# Changes to a minibinder against a Microbacterium NTF2 family protein

The target was a nuclear transport factor 2 (NTF2) family protein from Microbacterium.

Target sequence, possibly a single domain of the protein: MIRERRFAAAATLALALALTTACAPDPAPTPSPTGFASQEEAFAAAEATYRAYVDALNAVDLSDPATFEPVYSLLSGTALADSKKSLTAFHAEGYTRTGDTRIDRLTVTGSDLAAGTVTVALCLDVSDVDLVDSSGESVVAPGRVNVQPLDVTLVKSSNTTRIDRSVAAEELTCG

Starting minibinder sequence: DEDENETPEERFERLRKEFEELLEKMEENGEDFADNFGPLVKIMKQLTPEEMREILKEIVGNPDFSFLYHLYRILFSAQ

A model of the two together, with the target as the first chain:
Amino acid sequence: MIRERRFAAAATLALALALTTACAPDPAPTPSPTGFASQEEAFAAAEATYRAYVDALNAVDLSDPATFEPVYSLLSGTALADSKKSLTAFHAEGYTRTGDTRIDRLTVTGSDLAAGTVTVALCLDVSDVDLVDSSGESVVAPGRVNVQPLDVTLVKSSNTTRIDRSVAAEELTCG
Amino acid sequence: DEDENETPEERFERLRKEFEELLEKMEENGEDFADNFGPLVKIMKQLTPEEMREILKEIVGNPDFSFLYHLYRILFSAQ
């Protein structure tokens, strides 16, 4: 249990620490709990983190809470709190997910390099995703928006970038 | 025999009250979130998209309700 609260990214970083022999010969990493060295680093981290999050989300088995931990390791702030509430509730209700979430479009919209934040506007395609209760009935409303516009904030903390906030976007048109 | 000749406005007010009471129980009392999740979804399914947006406008910007926006987006968002 204690090791499981180790973030999967941290476990990857622990494995990367074990891989310090594969490490870049120089420069030695300067740990920065926040902050990006360049815009290119910030954009790359944001895209890689979000794609890893979608991969982790698609690997979730709602009957097995151990599969939730890789999702949580990529989240912080309200995004983490909301994900824990929803995945825990879906598990308790006995829901089954079918279909995968896909990224339709992802555009980095801003960054604060010193603060270690990146903002992203994206279109999340959930058209194939269904949640079915224990009686076999879908709990997804028939009018659910299949390609959802999101404004996402990612933050770098402890050398790890995580999705901190994800909300419906008012200005983005998807589809 | 139930007198359910509610006007649409009376129906919405009843559902809004039930919804808000559930949210307060789930937040205030530290009640098991899972025990109240099913009833919450049941109420949300009875609201029109316009009615749900009206309720959501009253909690805009409150981080304690970010989950509700999250859930609404996943299950109910209509265009």

All structures and binding effects described here were predicted by computation, and none was measured experimentally.

## Mutant 1: A78S

Predicted affinity went down with A78S relative to the starting design, which remained the current lead. Binder Ala78, in the loop after helix 4, had only grazed target Gly143 and Val145. With serine there, the complex could not be modelled reliably. Serine adds a hydroxyl that is costly to bury without a partner, but such marginal contacts did not establish a cause.

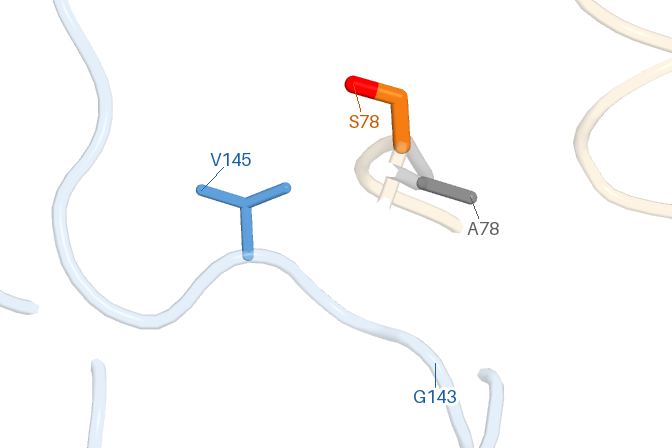
Binder change A78S near target Gly143 and Val145, with the old side chain in gray, the new one in orange and target residues in blue. Dashes in these pictures mark polar contacts in a single prediction; some don't hold up in repeat predictions, and the text doesn't count them.

## Mutant 2: F33W

F33W was modelled as detrimental to binding compared with the current lead and was dropped. Phe33, on binder helix 2, had rested against Lys85 and Ala89 of a target helix. The tryptophan mutant had no dependable bound arrangement. Its larger indole ring may not have fitted the space that accommodated a phenyl ring.

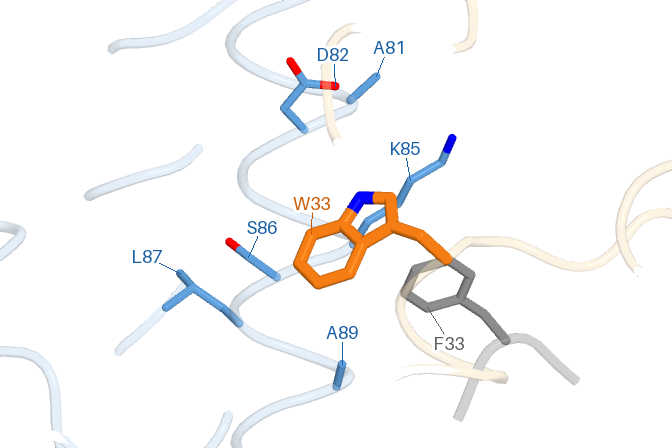
F33W laid onto the earlier design's pose, beside target residues including Asp82, Lys85, Ser86 and Ala89.

## Mutant 3: S66A and L71A

The S66A/L71A mutant was expected to bind less avidly than the current lead and was not kept. On binder helix 4, Ser66 had hydrogen-bonded to target Asp82, while Leu71 had lightly touched target Phe90. The mutant could not be placed on the target with confidence. Losing either the hydroxyl or the nonpolar bulk could have mattered, and their effects were not separable.

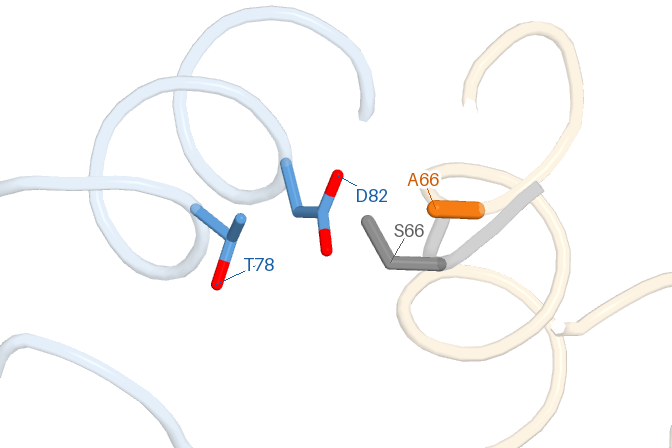
S66A beside target Thr78 and Asp82.

## Mutant 4: L75Q

Adopting L75Q was predicted to weaken the hold on the target, so the current lead stood. Leu75, on binder helix 4, had leaned on target Val139 and formed a backbone-to-backbone hydrogen bond with target Ala141. No trustworthy complex emerged with glutamine. Its polar amide was probably a poor substitute for leucine against this nonpolar patch.

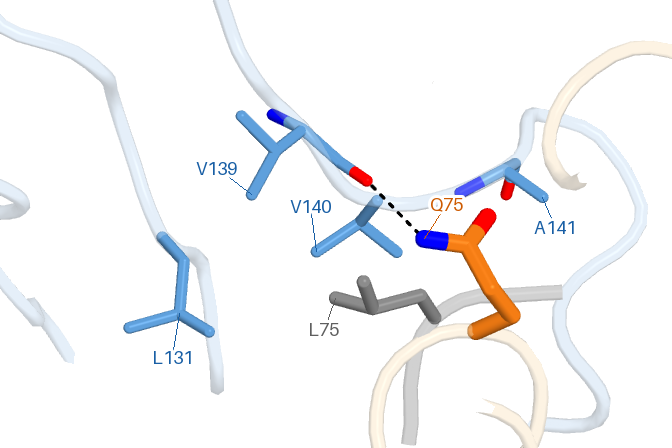
L75Q beside target Leu131, Val139, Val140 and Ala141.

## Mutant 5: F76M

Computed affinity rose with F76M, and this mutant became the current lead. Phe76, at the end of binder helix 4, had lain against target Ala141, whereas methionine only brushed target Gly143, Arg144 and Val145. The binder shifted, and its His70 gained a hydrogen bond to the backbone of target Asp82. Packing was lost between binder Phe33 and target Ala89, and between binder Arg73 and target Gln148. Since methionine itself touched so little, the benefit may have come from a slimmer, flexible side chain letting the helix settle differently.

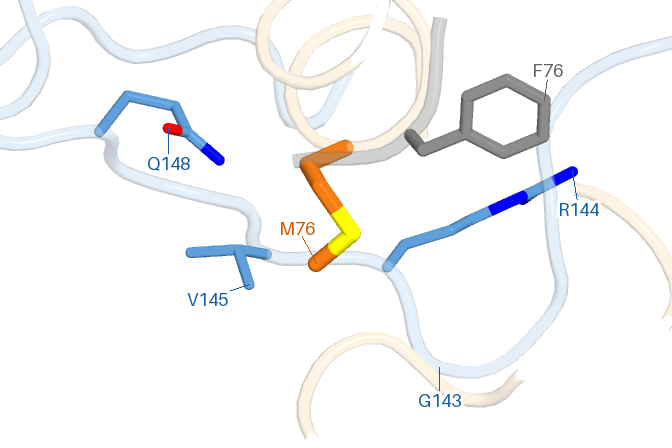
F76M near target Gly143, Arg144, Val145 and Gln148, with the old binder laid onto the new pose.

## Mutant 6: S66N

S66N was predicted to be strongly detrimental to binding relative to the current lead and was discarded. Binder Ser66 had hydrogen-bonded to target Asp82, and with asparagine the binding mode became uncertain. Asparagine can also donate hydrogen bonds, but its longer, planar side chain presumably could not reproduce the geometry of the small hydroxyl.

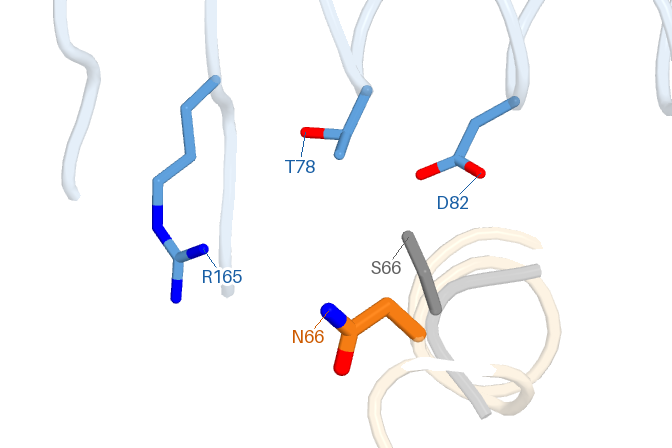
S66N beside target Thr78, Asp82 and Arg165.

## Mutant 7: S77Q

The S77Q mutant was predicted to bind more avidly than the current lead and replaced it. In the F76M background, binder Ser77, just beyond helix 4, had sat against target Gln148. Gln77 instead lay against target Val145 and made a backbone-to-backbone hydrogen bond with it, restoring a bond present in the starting design. Binder Pro49 also met target Ala141, and the backbone of binder Ile74 gained a hydrogen bond to target Arg144. The longer side chain may have helped align the binder's backbone with this target loop.

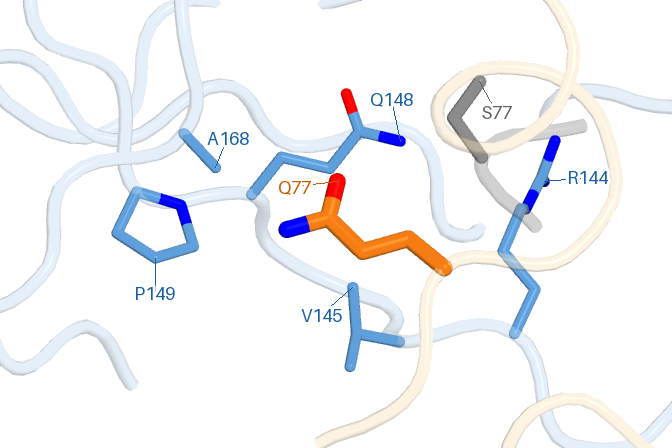
S77Q among target Arg144, Val145, Gln148, Pro149 and Ala168, with the old binder laid onto the new pose.

## Mutant 8: A34L and R73Q

With A34L and R73Q together, the target was predicted to be held more tightly, and both changes entered the current lead. Ala34, on binder helix 2, had made no persistent contact, but leucine reached target Thr88 and Ala89. On helix 4, Gln73 preserved the backbone hydrogen bond that Arg73 had made to target Gln148, so this bond did not require a positive charge.

Binder Phe33 gained packing against target Lys85, while binder Pro49, Phe67 and Gln77 lost theirs against target Ala141, Asp82 and Val145, respectively. Added nonpolar contact was a plausible source of the gain, although neither change was tested alone.

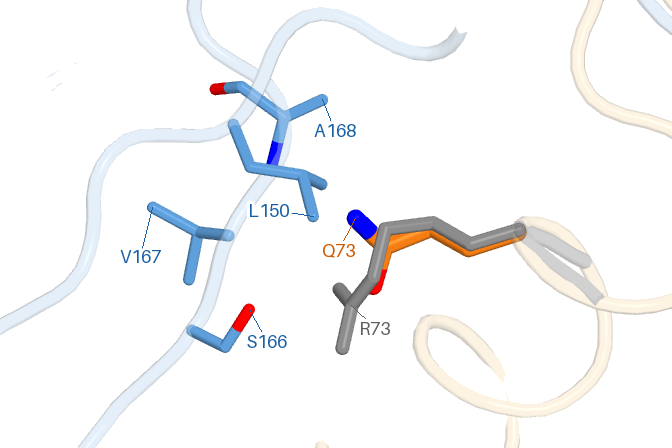
R73Q near target Leu150, Ser166, Val167 and Ala168.

## Mutant 9: E50N

Predicted affinity stayed about level with E50N, and the current lead was retained. Neither glutamate nor asparagine at this position on binder helix 3 engaged the target consistently. The negative charge there appeared to matter little.

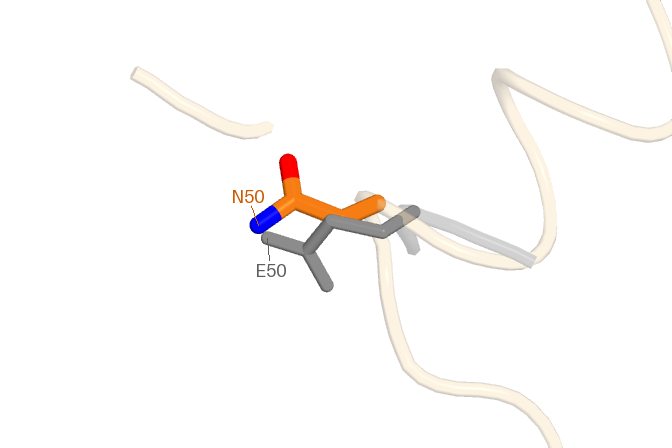
E50N, with no target residue close enough to be drawn.

## Mutant 10: L34V

L34V was computed to be highly detrimental to binding compared with the current lead and was set aside. Like leucine, binder Val34 contacted target Thr88 and Ala89. However, binder Phe33 lost its packing against target Lys85, and binder His70 lost its hydrogen bond to the backbone of target Asp82. Valine is shorter, β-branched and less favorable in helices, so it may have seated helix 2 differently and disturbed the wider interface.

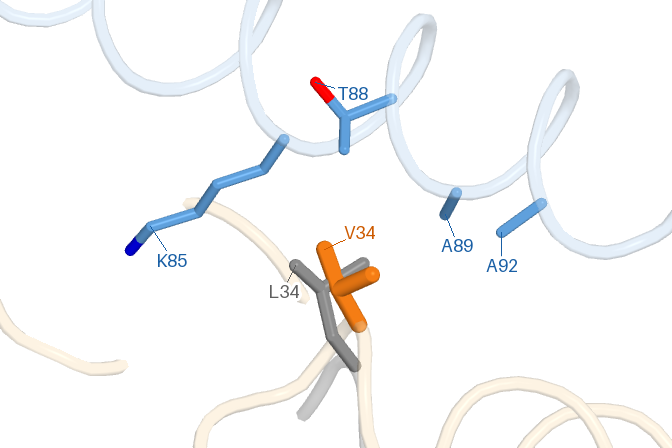
L34V beside target Lys85, Thr88, Ala89 and Ala92.

## Mutant 11: E20I and A78S

The E20I/A78S mutant was expected to bind far less avidly than the current lead, and neither change was kept. Position 20, on binder helix 1, had no lasting target contact with either side chain. Binder Ala78 had skimmed target Gly143 and Val145, whereas Ser78 made faint contact with target Thr101, Val129 and Gln148. The binder moved, its Phe67 came away from target Ser86, and its His70 lost hydrogen bonds to target Ser86 and the Asp82 backbone. The earlier result for A78S alone made serine a suspect, but a contribution from E20I could not be excluded.

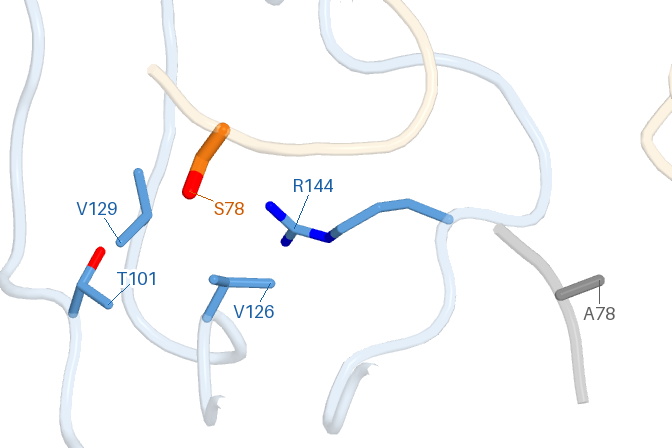
A78S near target Thr101, Val126, Val129 and Arg144, with the old binder laid onto the new pose.

## Mutant 12: S66N

Introducing S66N into the updated current lead was predicted to loosen its hold on the target greatly, and the change was rejected. Binder Ser66 had still been bonded to target Asp82, and asparagine again left no credible complex. The intervening changes had apparently not relaxed the preference for serine.

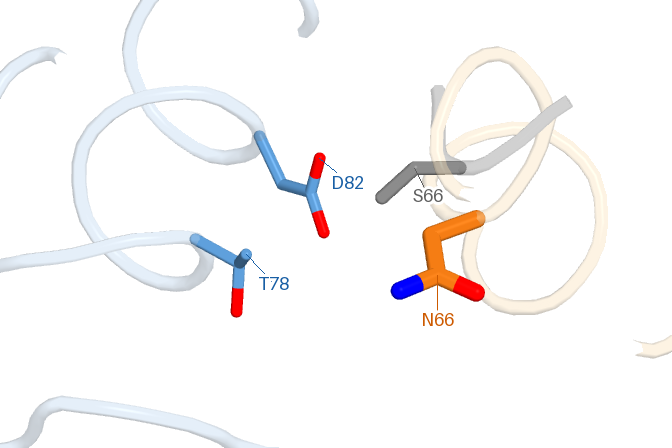
S66N beside target Thr78 and Asp82.

## Mutant 13: Y69R

Computed affinity was essentially flat with Y69R, so the current lead kept tyrosine. Tyr69, on binder helix 4, had only glanced against target Val167 and Ala168, and arginine found no regular partner. Binder Phe67 gained contact with target Asp82, while binder Met76 lost the contact it had by then acquired with target Ala141. Position 69 seemed peripheral enough to tolerate a charge in place of a ring.

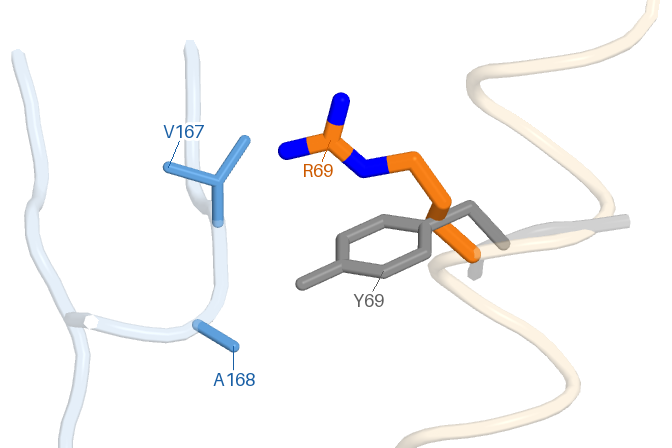
Y69R near target Val167 and Ala168.

## Mutant 14: L75V

L75V was predicted to be severely detrimental to binding relative to the current lead and was not adopted. Binder Leu75 had packed against target Val139 and shared a backbone hydrogen bond with target Ala141, but valine merely grazed target Val139, Val140 and Ala141. The binder shifted, and its Leu34 exchanged target Thr88 for Ala92. Binder Phe67 also left target Ser86, and binder His70 lost its bond to the target Asp82 backbone. Together with L75Q, this suggested that the site needed both leucine's reach and its nonpolar character.

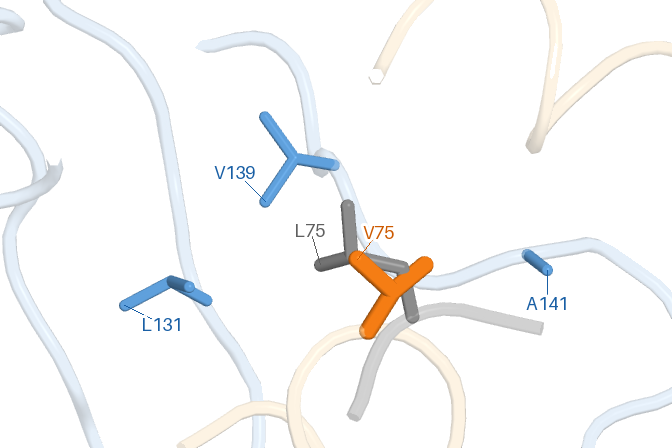
L75V beside target Leu131, Val139 and Ala141.

## Mutant 15: M76Y

The M76Y mutant was expected to bind much less avidly than the current lead and was not carried forward. Binder Met76 had rested on target Ala141, whereas tyrosine only brushed target Arg144 and Val145. In the shifted complex, binder Gln73 reached target Ala168, but the backbone hydrogen bonds from binder Ile74 to target Arg144 and from binder Gln77 to target Val145 disappeared. With phenylalanine also trailing methionine, a rigid aromatic ring appeared to suit this position poorly.

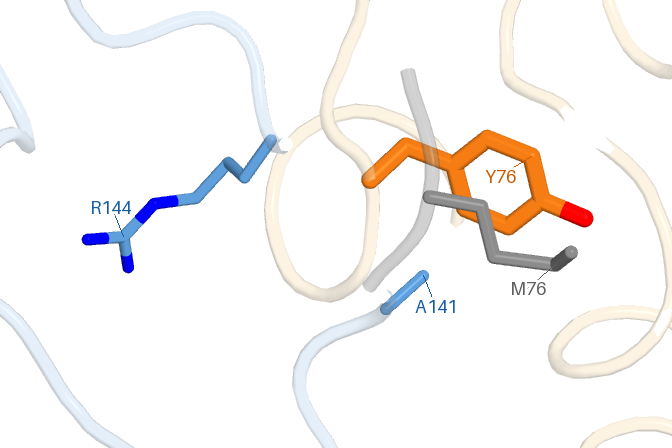
M76Y near target Ala141 and Arg144.

## Overall best design

The best design was mutant 8, carrying A34L, R73Q, F76M and S77Q. It was predicted to bind far better than the starting design, and its interface was modelled with confidence.

Final sequence: DEDENETPEERFERLRKEFEELLEKMEENGEDFLDNFGPLVKIMKQLTPEEMREILKEIVGNPDFSFLYHLYQILMQAQ

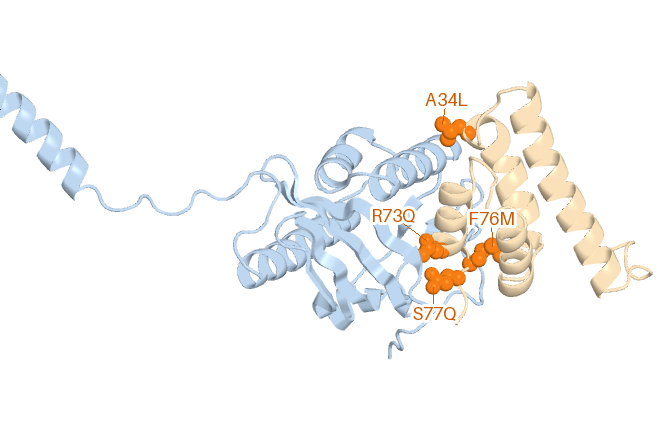
The whole final complex, with the target in pale blue, the binder in pale orange and side chains differing from the start as orange spheres.

## What the predictions favored

Along the target helix, the predictions favored nonpolar packing from binder Phe33, Leu34 and Phe37, which covered target Lys85, Thr88, Ala89, Phe90, Glu93 and Tyr95. Binder Phe67 lay against target Lys85 and Ser86, and binder Leu71 and Ile74 against target Phe90. Polar anchoring came from the small hydroxyl of binder Ser66 at target Asp82, and from binder His70 at target Asp82 and Ser86. Of these binder positions, 37, 67, 70 and 74 were never varied.

At the target loop, the predictions favored leucine at binder position 75, flexible methionine at 76 and glutamine at 77. Backbone hydrogen bonds tied binder Gln73, Ile74, Leu75 and Gln77 to target Gln148, Arg144, Ala141 and Val145, respectively. Binder positions 50 and 69 tolerated the changes tried. The predictions argued against tryptophan at binder position 33, valine at 34 or 75, asparagine at 66, glutamine at 75, aromatic rings at 76 and serine at 78.